# Side-chain swaps in an antibody Fv against a bacterial helix-turn-helix protein

The starting design is an antibody Fv modeled against a bacterial helix-turn-helix domain-containing protein, possibly a single domain of it. All structures and effects on binding are computed estimates, untested by experiment.

Target sequence: MQTQRDPDYYDRLIDEKEAASYLCYSVRALQNWRVRGGGPLFIKVSGRSVRYTRRDLQQWIADKRVANTGAALS

Starting design: VH: QVQLQESGPGLVKPSQTLSLTCSFSGFRFSINYMGVGWIRQPSGKGLEWLAYIFWDDDKFYNPSLKSRLTISKDTSKNQVSLKITSVTAADTAVYFCARGGSFYFRYWGQGTLVTVSS VL: DIQMTQSTSSLSASVGDRVTITCRASQRLGYYLAWYQQKPGKAVKLLIYYASILQSGVPSRFSGSGSGTDYTLTISSLQQEDFATYFCQQYRHFLLTFGQGTKLEIK

Numbering is sequential along each chain. Antibody residues are labeled heavy or light, and unlabeled residues belong to the target.

In CDR-H3, heavy Arg99 and heavy Arg106 form salt bridges with Asp8, heavy Tyr104 hydrogen-bonds to Asp11, and heavy Gly101 pairs backbone to backbone with Leu13. CDR-H1 lies against Asp8 and Arg12. CDR-H2 meets the target's strands, where heavy Asp56 and heavy Asp58 pair with Arg51. The light chain covers Leu41 and the helical residues Arg55 and Asp56.

Each variant is made from, and compared with, the best design so far, called the template.

## The light-chain edge and the Leu13 patch

The first variant has tyrosine in place of heavy Met34 and glutamine in place of light Tyr50. Against the starting design, the pair is predicted to leave binding about unchanged. Heavy Tyr34 still rests on Asp8 and adds a hydrogen bond to Asp6. Light Gln50 stays against Arg55 but gives up the bond to Asp56, which light Tyr31 now makes. Gains and losses may cancel, and neither swap is kept.

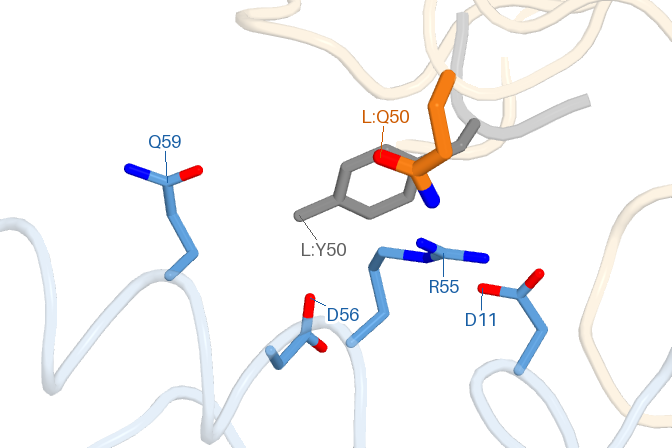
Glutamine (orange) in place of light Tyr50 (gray), with target Asp11, Arg55, Asp56 and Gln59 in blue. Each close-up shows one of several predicted models, with close polar atoms joined by dashes; the text goes by what most predictions agree on, which may be fewer bonds.

The variant with leucine in place of heavy Phe103 is predicted to bind more avidly than the template. The ring lies on Ile43, whereas the leucine settles on Leu13, and heavy Arg106 gains a hydrogen bond to the Pro7 backbone. A smaller, more flexible side chain may fit this nonpolar patch more easily. The variant becomes the template.

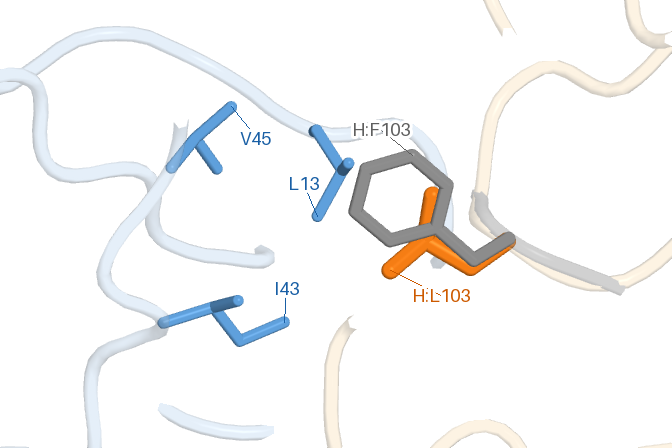
Leucine in place of heavy Phe103, with target Leu13, Ile43 and Val45.

Methionine in place of light Tyr32, with tyrosine in place of light Arg92, is a predicted loss for binding. Light Tyr32 rests against Leu41 and Asp56 and hydrogen-bonds to the latter, while methionine, lacking a hydroxyl, only grazes Asp56. Light Tyr92 also loses the arginine's contact with Leu41. Either change could be responsible, and both are dropped.

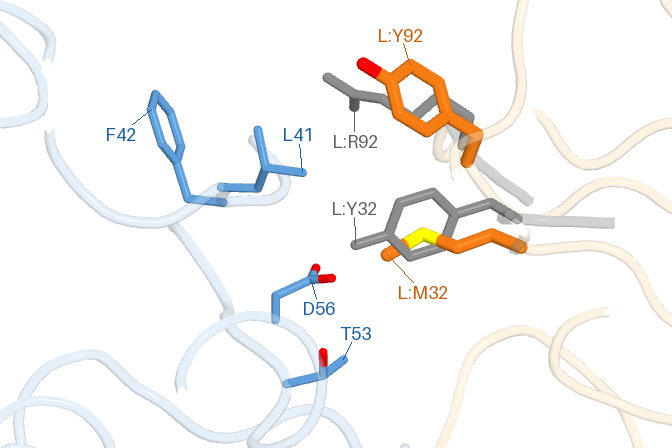
Methionine in place of light Tyr32 and tyrosine in place of light Arg92, with target Leu41, Phe42, Thr53 and Asp56.

## The flanks of CDR-H1 and CDR-H2

Against the template, serine in place of heavy Arg28 and threonine in place of heavy Lys59 are predicted to give a better binder. Neither new residue has a lasting target contact, and of the old pair only the lysine brushes Ser46. Heavy Ser102 and light Tyr49 each lose an interaction with Asp11, so the contacts do not explain the gain. Both swaps are carried forward.

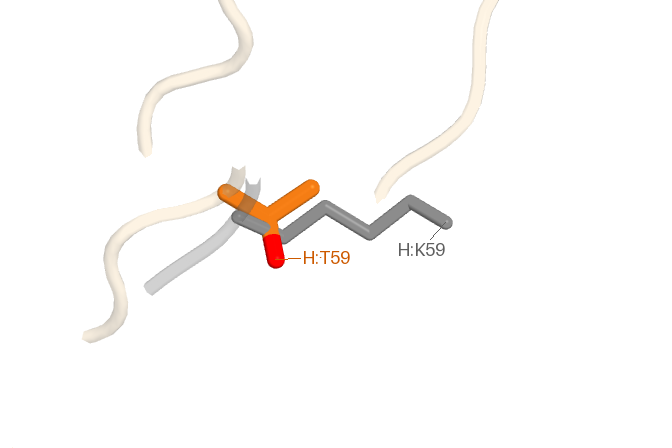
Threonine in place of heavy Lys59, with no target residue near enough to be drawn.

The next variant has phenylalanine in place of both heavy Tyr33 and light Tyr50, valine in place of light Ile53, and leucine in place of light Phe94. It is expected to bind far less avidly than the template. Beforehand, heavy Tyr33 lies across Arg12, Leu13, Ile14 and Glu18, light Tyr50 rests on Arg55, and the other two make marginal contacts. The variant cannot be placed reliably on the target, so the loss cannot be traced to any one of these conservative swaps. None is kept.

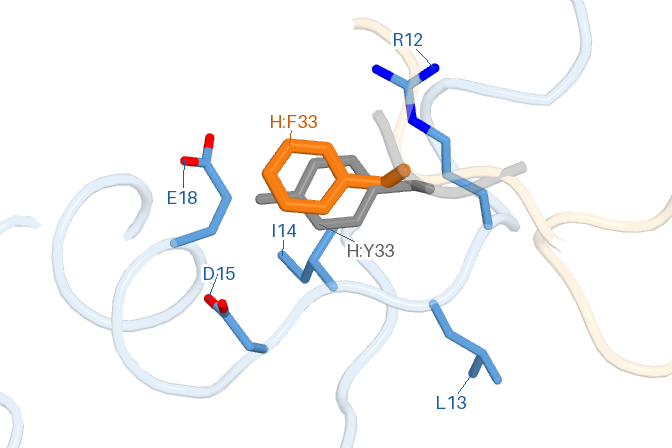
Phenylalanine in place of heavy Tyr33, with target Arg12, Leu13, Ile14 and Glu18.

Alanine in place of heavy Phe60 is a predicted win for binding. The ring sits against Val45, which the methyl group scarcely reaches. Reduced contact does not itself explain a gain, though removing bulk may let CDR-H2 settle more comfortably against the strands. The alanine joins the template.

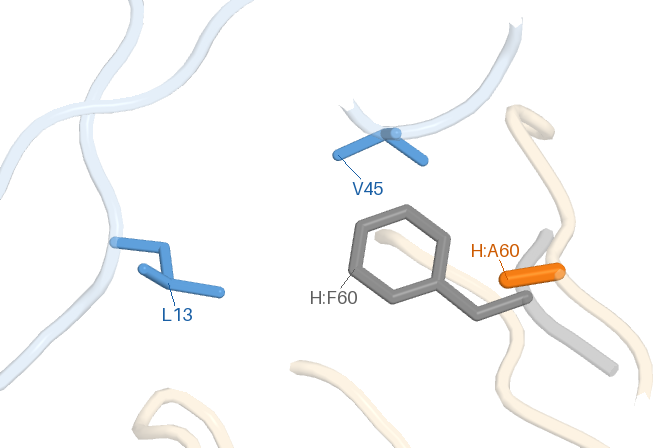
Alanine in place of heavy Phe60, with target Leu13 and Val45.

## The charged contacts at Arg51, Asp8 and Asp11

Phenylalanine in place of heavy Asp56 and asparagine in place of heavy Ser102 are predicted to make a poorer binder than the template. The ring leans on Arg51 but cannot replace the salt bridge. Heavy Asn102 keeps the contact with Asp11 and adds a hydrogen bond to its backbone, while heavy Arg99 loses its bridge to Asp8. The lost charge pairs probably outweigh the additions, and the template stands.

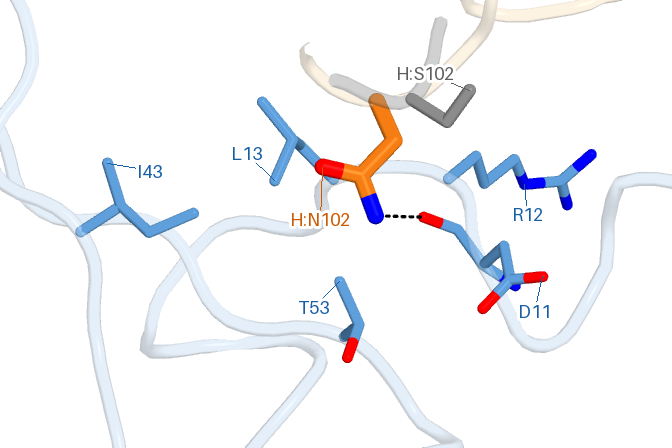
Asparagine in place of heavy Ser102, with target Asp11, Arg12, Leu13 and Ile43.

With phenylalanine in place of heavy Tyr104, the Fv is expected to bind about as well as the template. The hydrogen bond to Asp11 disappears, but the ring stays against that residue, and heavy Phe54 picks up contact with Arg51. The hydroxyl appears dispensable, although the template retains tyrosine.

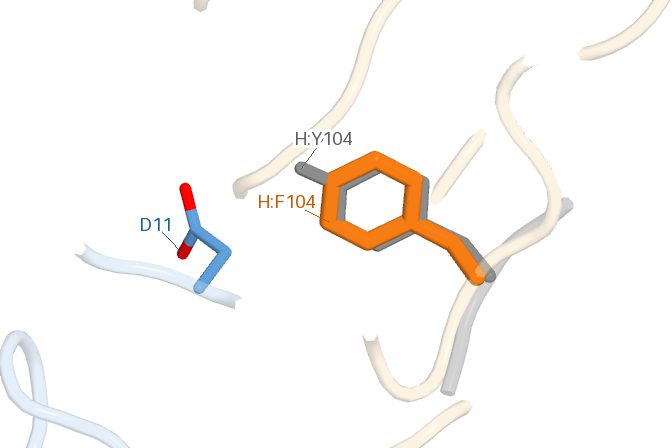
Phenylalanine in place of heavy Tyr104, with target Asp11.

Another variant combines arginine in place of heavy Tyr33, isoleucine in place of heavy Val36, tyrosine in place of heavy Asp56 and threonine in place of heavy Asp58. The set is a computed setback for binding. Heavy Tyr33 by now only skims Arg12, whereas the arginine makes a backbone hydrogen bond there and a salt bridge with Glu18. Heavy position 36 stays clear of the target. Both bridges to Arg51 vanish, as do the bonds to Ser46 and Ser49, and a hydrogen bond from heavy Thr58 to Arg51 is probably a poor substitute. The set is discarded.

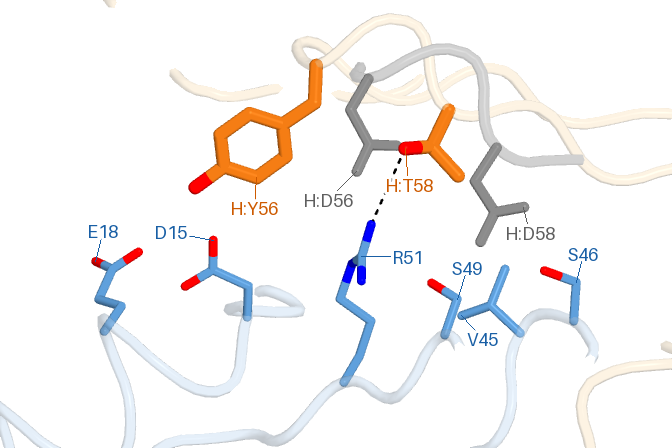
Threonine in place of heavy Asp58 and tyrosine in place of heavy Asp56, with target Asp15, Glu18, Ser46, Ser49 and Arg51.

Against the template, leucine in place of heavy Tyr33 is predicted to leave a poorer binder. Both side chains make only glancing contact with Arg12, so the contacts offer no clear cause. The swap is not adopted.

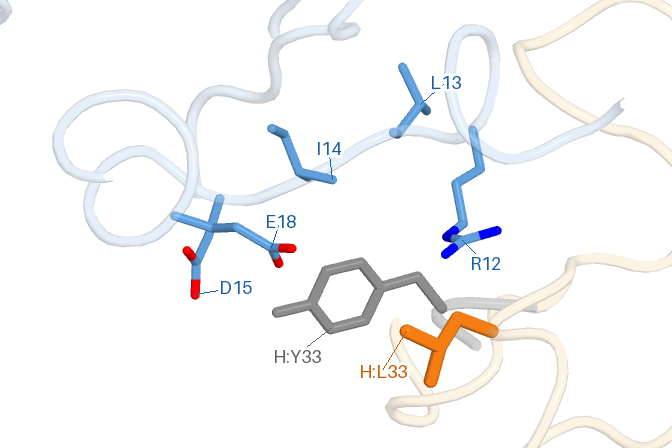
Leucine in place of heavy Tyr33, with target Arg12, Leu13, Ile14 and Glu18.

A further variant carries glutamine in place of heavy Asp56, lysine in place of heavy Tyr104, asparagine in place of heavy Arg106 and tyrosine in place of light Phe94. It is expected to bind much less avidly than the template. The glutamine forfeits a salt bridge to Arg51, and the asparagine reduces a bridge with Asp8 to a hydrogen bond. The lysine pairs with Asp8 but loses the hydrogen bond to Asp11, and light Tyr94 sits more loosely on Ile43. Disturbing several anchors together may account for the size of the drop. The template is unchanged.

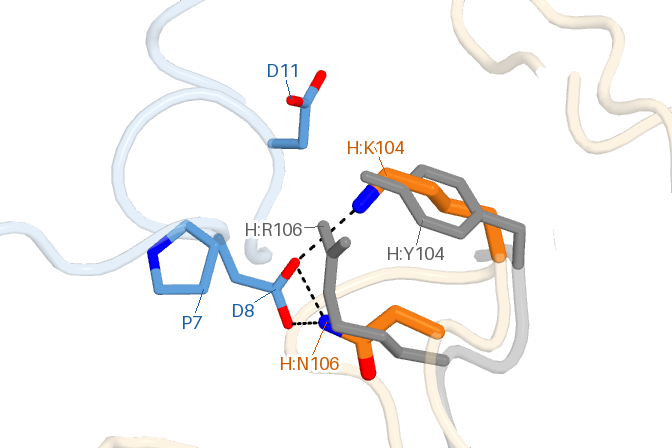
Lysine in place of heavy Tyr104 and asparagine in place of heavy Arg106, with target Pro7, Asp8 and Asp11.

Arginine in place of heavy Tyr104 counts as a predicted loss for binding. It trades the hydrogen bond to Asp11 for salt bridges with both Asp8 and Asp11, but heavy Arg106 loses its own bridge and packing at Asp8. The added cation seems to compete for an acidic site that is already served, and it is not kept.

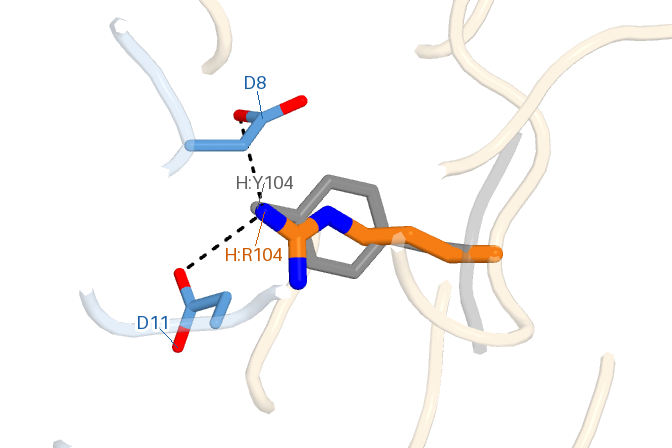
Arginine in place of heavy Tyr104, with target Asp8 and Asp11.

## The Arg12 loop and the Arg55 helix

Glutamine in place of heavy Met34 is expected to make a weaker binder than the template. A faint contact with Arg12 gives way to a faint one with Asp8, while heavy Gly101 gains a backbone bond to Arg12 and heavy Phe54 reaches Arg51. These changes do not account for the decline. Methionine stays.

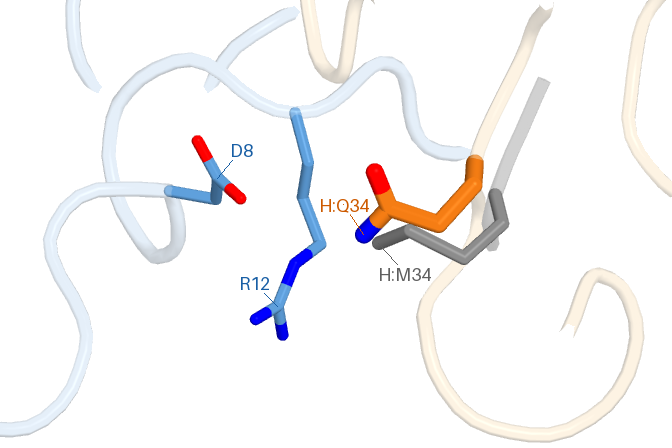
Glutamine in place of heavy Met34, with target Asp8 and Arg12.

The next variant has arginine in place of heavy Ser102, phenylalanine in place of light Tyr50, valine in place of light Arg92 and isoleucine in place of light Phe94. It is predicted to bind less avidly than the template. Heavy Arg102 extends beyond Asp11 to Ile43 and Thr53 and forms a salt bridge with target Asp56, and light Phe50 touches Asp11 as well as Arg55. However, heavy Gly101 loses its backbone bond to Leu13, light Ile94 leaves Ile43, and light Val92 has no stable contact. The long arginine may displace CDR-H3, but its effect is not isolated. The variant is set aside.

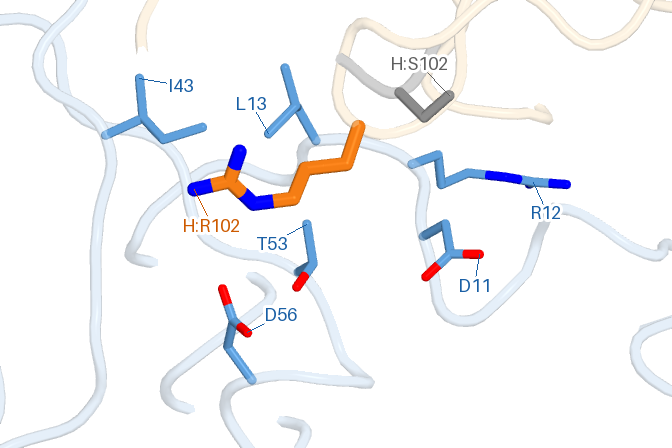
Arginine in place of heavy Ser102, with target Asp11, Leu13, Ile43, Thr53 and Asp56.

Another variant combines arginine in place of heavy Tyr33, glutamine in place of heavy Leu103, phenylalanine in place of light Tyr50 and asparagine in place of light Arg92. The set is a predicted win for binding. Where tyrosine only skims Arg12, heavy Arg33 makes a backbone hydrogen bond and bridges to Glu18, despite the nearby positive charge of Arg12. Heavy Gln103 preserves the packing on Leu13 and Ile43, light Phe50 preserves that on Arg55, and light Asn92 gives up a slight touch on Leu41. The Glu18 bridge plausibly helps now that the aspartates facing Arg51 are intact, though no swap can be credited alone. All four enter the template.

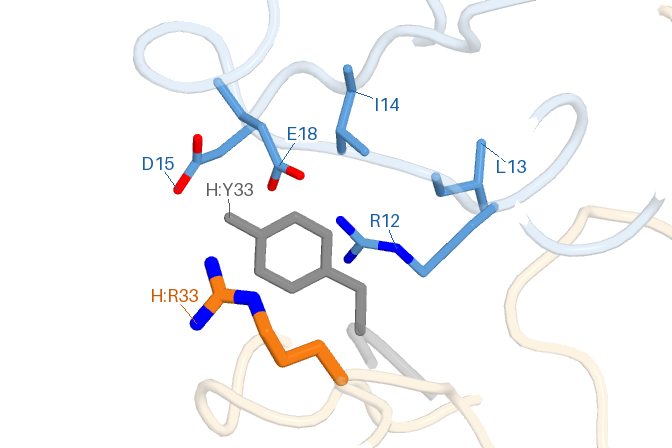
Arginine in place of heavy Tyr33, with target Arg12, Asp15 and Glu18.

Against this template, tyrosine in place of light Phe50 is predicted to leave binding essentially unchanged. Either ring lies against Arg55, which suggests that the hydroxyl matters little and that its removal is not the source of the preceding gain. Phenylalanine remains.

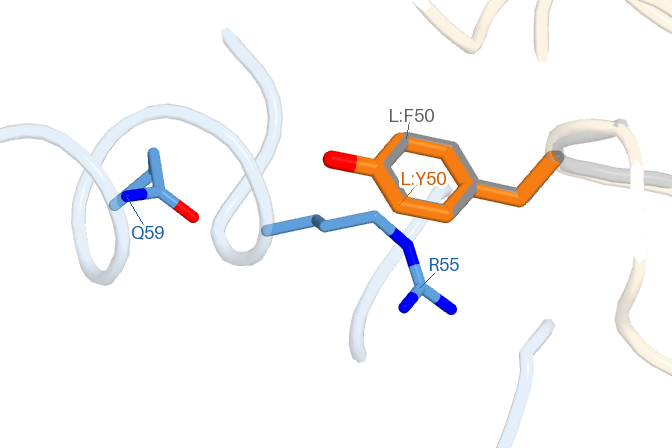
Tyrosine in place of light Phe50, with target Arg55 and Gln59.

The variant with phenylalanine in place of heavy Ala60 and glutamine in place of light Phe50 is expected to bind far less avidly than the template. Heavy Phe60 regains its packing on Val45 and light Gln50 still meets Arg55, while light Tyr49 leaves Pro7. These shifts hardly explain so large a drop. The restored ring is suspect because its removal alone is favorable, whereas the glutamine appears earlier in a neutral pair, but both may contribute. Neither is kept.

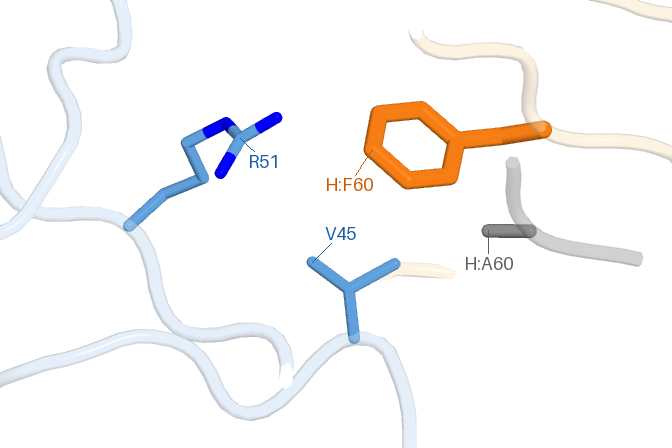
Phenylalanine in place of heavy Ala60, with target Val45 and Arg51.

Serine in place of heavy Gly101 is computed to be neutral for binding. The backbone bond to Leu13 is replaced by a hydrogen bond to Asp8, and heavy Ser102 gains a backbone pairing with Asp11. The exchange appears roughly even, and glycine is retained.

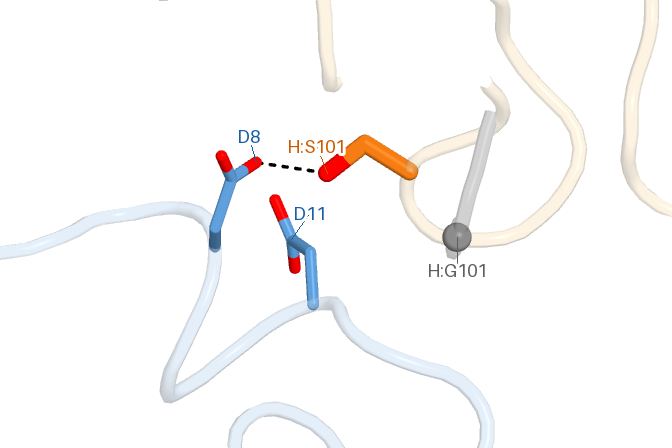
Serine in place of heavy Gly101, with target Asp8 and Asp11.

## The interface as a whole

The best design overall is the last template: VH: QVQLQESGPGLVKPSQTLSLTCSFSGFSFSINRMGVGWIRQPSGKGLEWLAYIFWDDDTAYNPSLKSRLTISKDTSKNQVSLKITSVTAADTAVYFCARGGSQYFRYWGQGTLVTVSS VL: DIQMTQSTSSLSASVGDRVTITCRASQRLGYYLAWYQQKPGKAVKLLIYFASILQSGVPSRFSGSGSGTDYTLTISSLQQEDFATYFCQQYNHFLLTFGQGTKLEIK

It differs from the start by heavy Ser28, Arg33, Thr59, Ala60 and Gln103, and by light Phe50 and Asn92. It is predicted to bind far better than the starting design, with moderate confidence in the modeled interface.

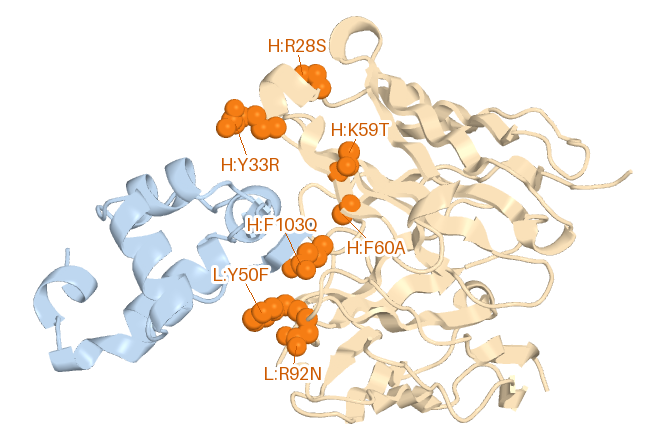
The final complex, with the target in pale blue, the Fv in pale orange and side chains that differ from the start as orange spheres.

The predictions favor complementary charges at specific sites. Heavy Asp56 and heavy Asp58 hold Arg51, heavy Arg99 and heavy Arg106 hold Asp8, and heavy Arg33 reaches Glu18, although its benefit is seen only in combination. Every variant that replaces heavy Asp56 fares worse, always alongside other swaps.

Around these charges, the models favor aromatic packing: heavy Phe54 on Leu13, Val45 and Arg51, light Phe94 on Ile43 and Val45, and light Tyr32 on target Asp56, to which it also hydrogen-bonds. Tyrosine or phenylalanine serves at heavy 104 against Asp11 and at light 50 against Arg55. Less bulk is preferred at heavy 60 and heavy 103, where alanine suits the former and leucine or glutamine fits the latter. Small residues at heavy 101 and heavy 102 appear to suit the close approach to the target backbone.

The predictions argue against removing the acidic partners of Arg51, adding a cation at heavy 104, restoring the ring at heavy 60, and placing leucine at heavy 33 or glutamine at heavy 34. They favor preserving the existing charge pairs over adding contacts at their expense.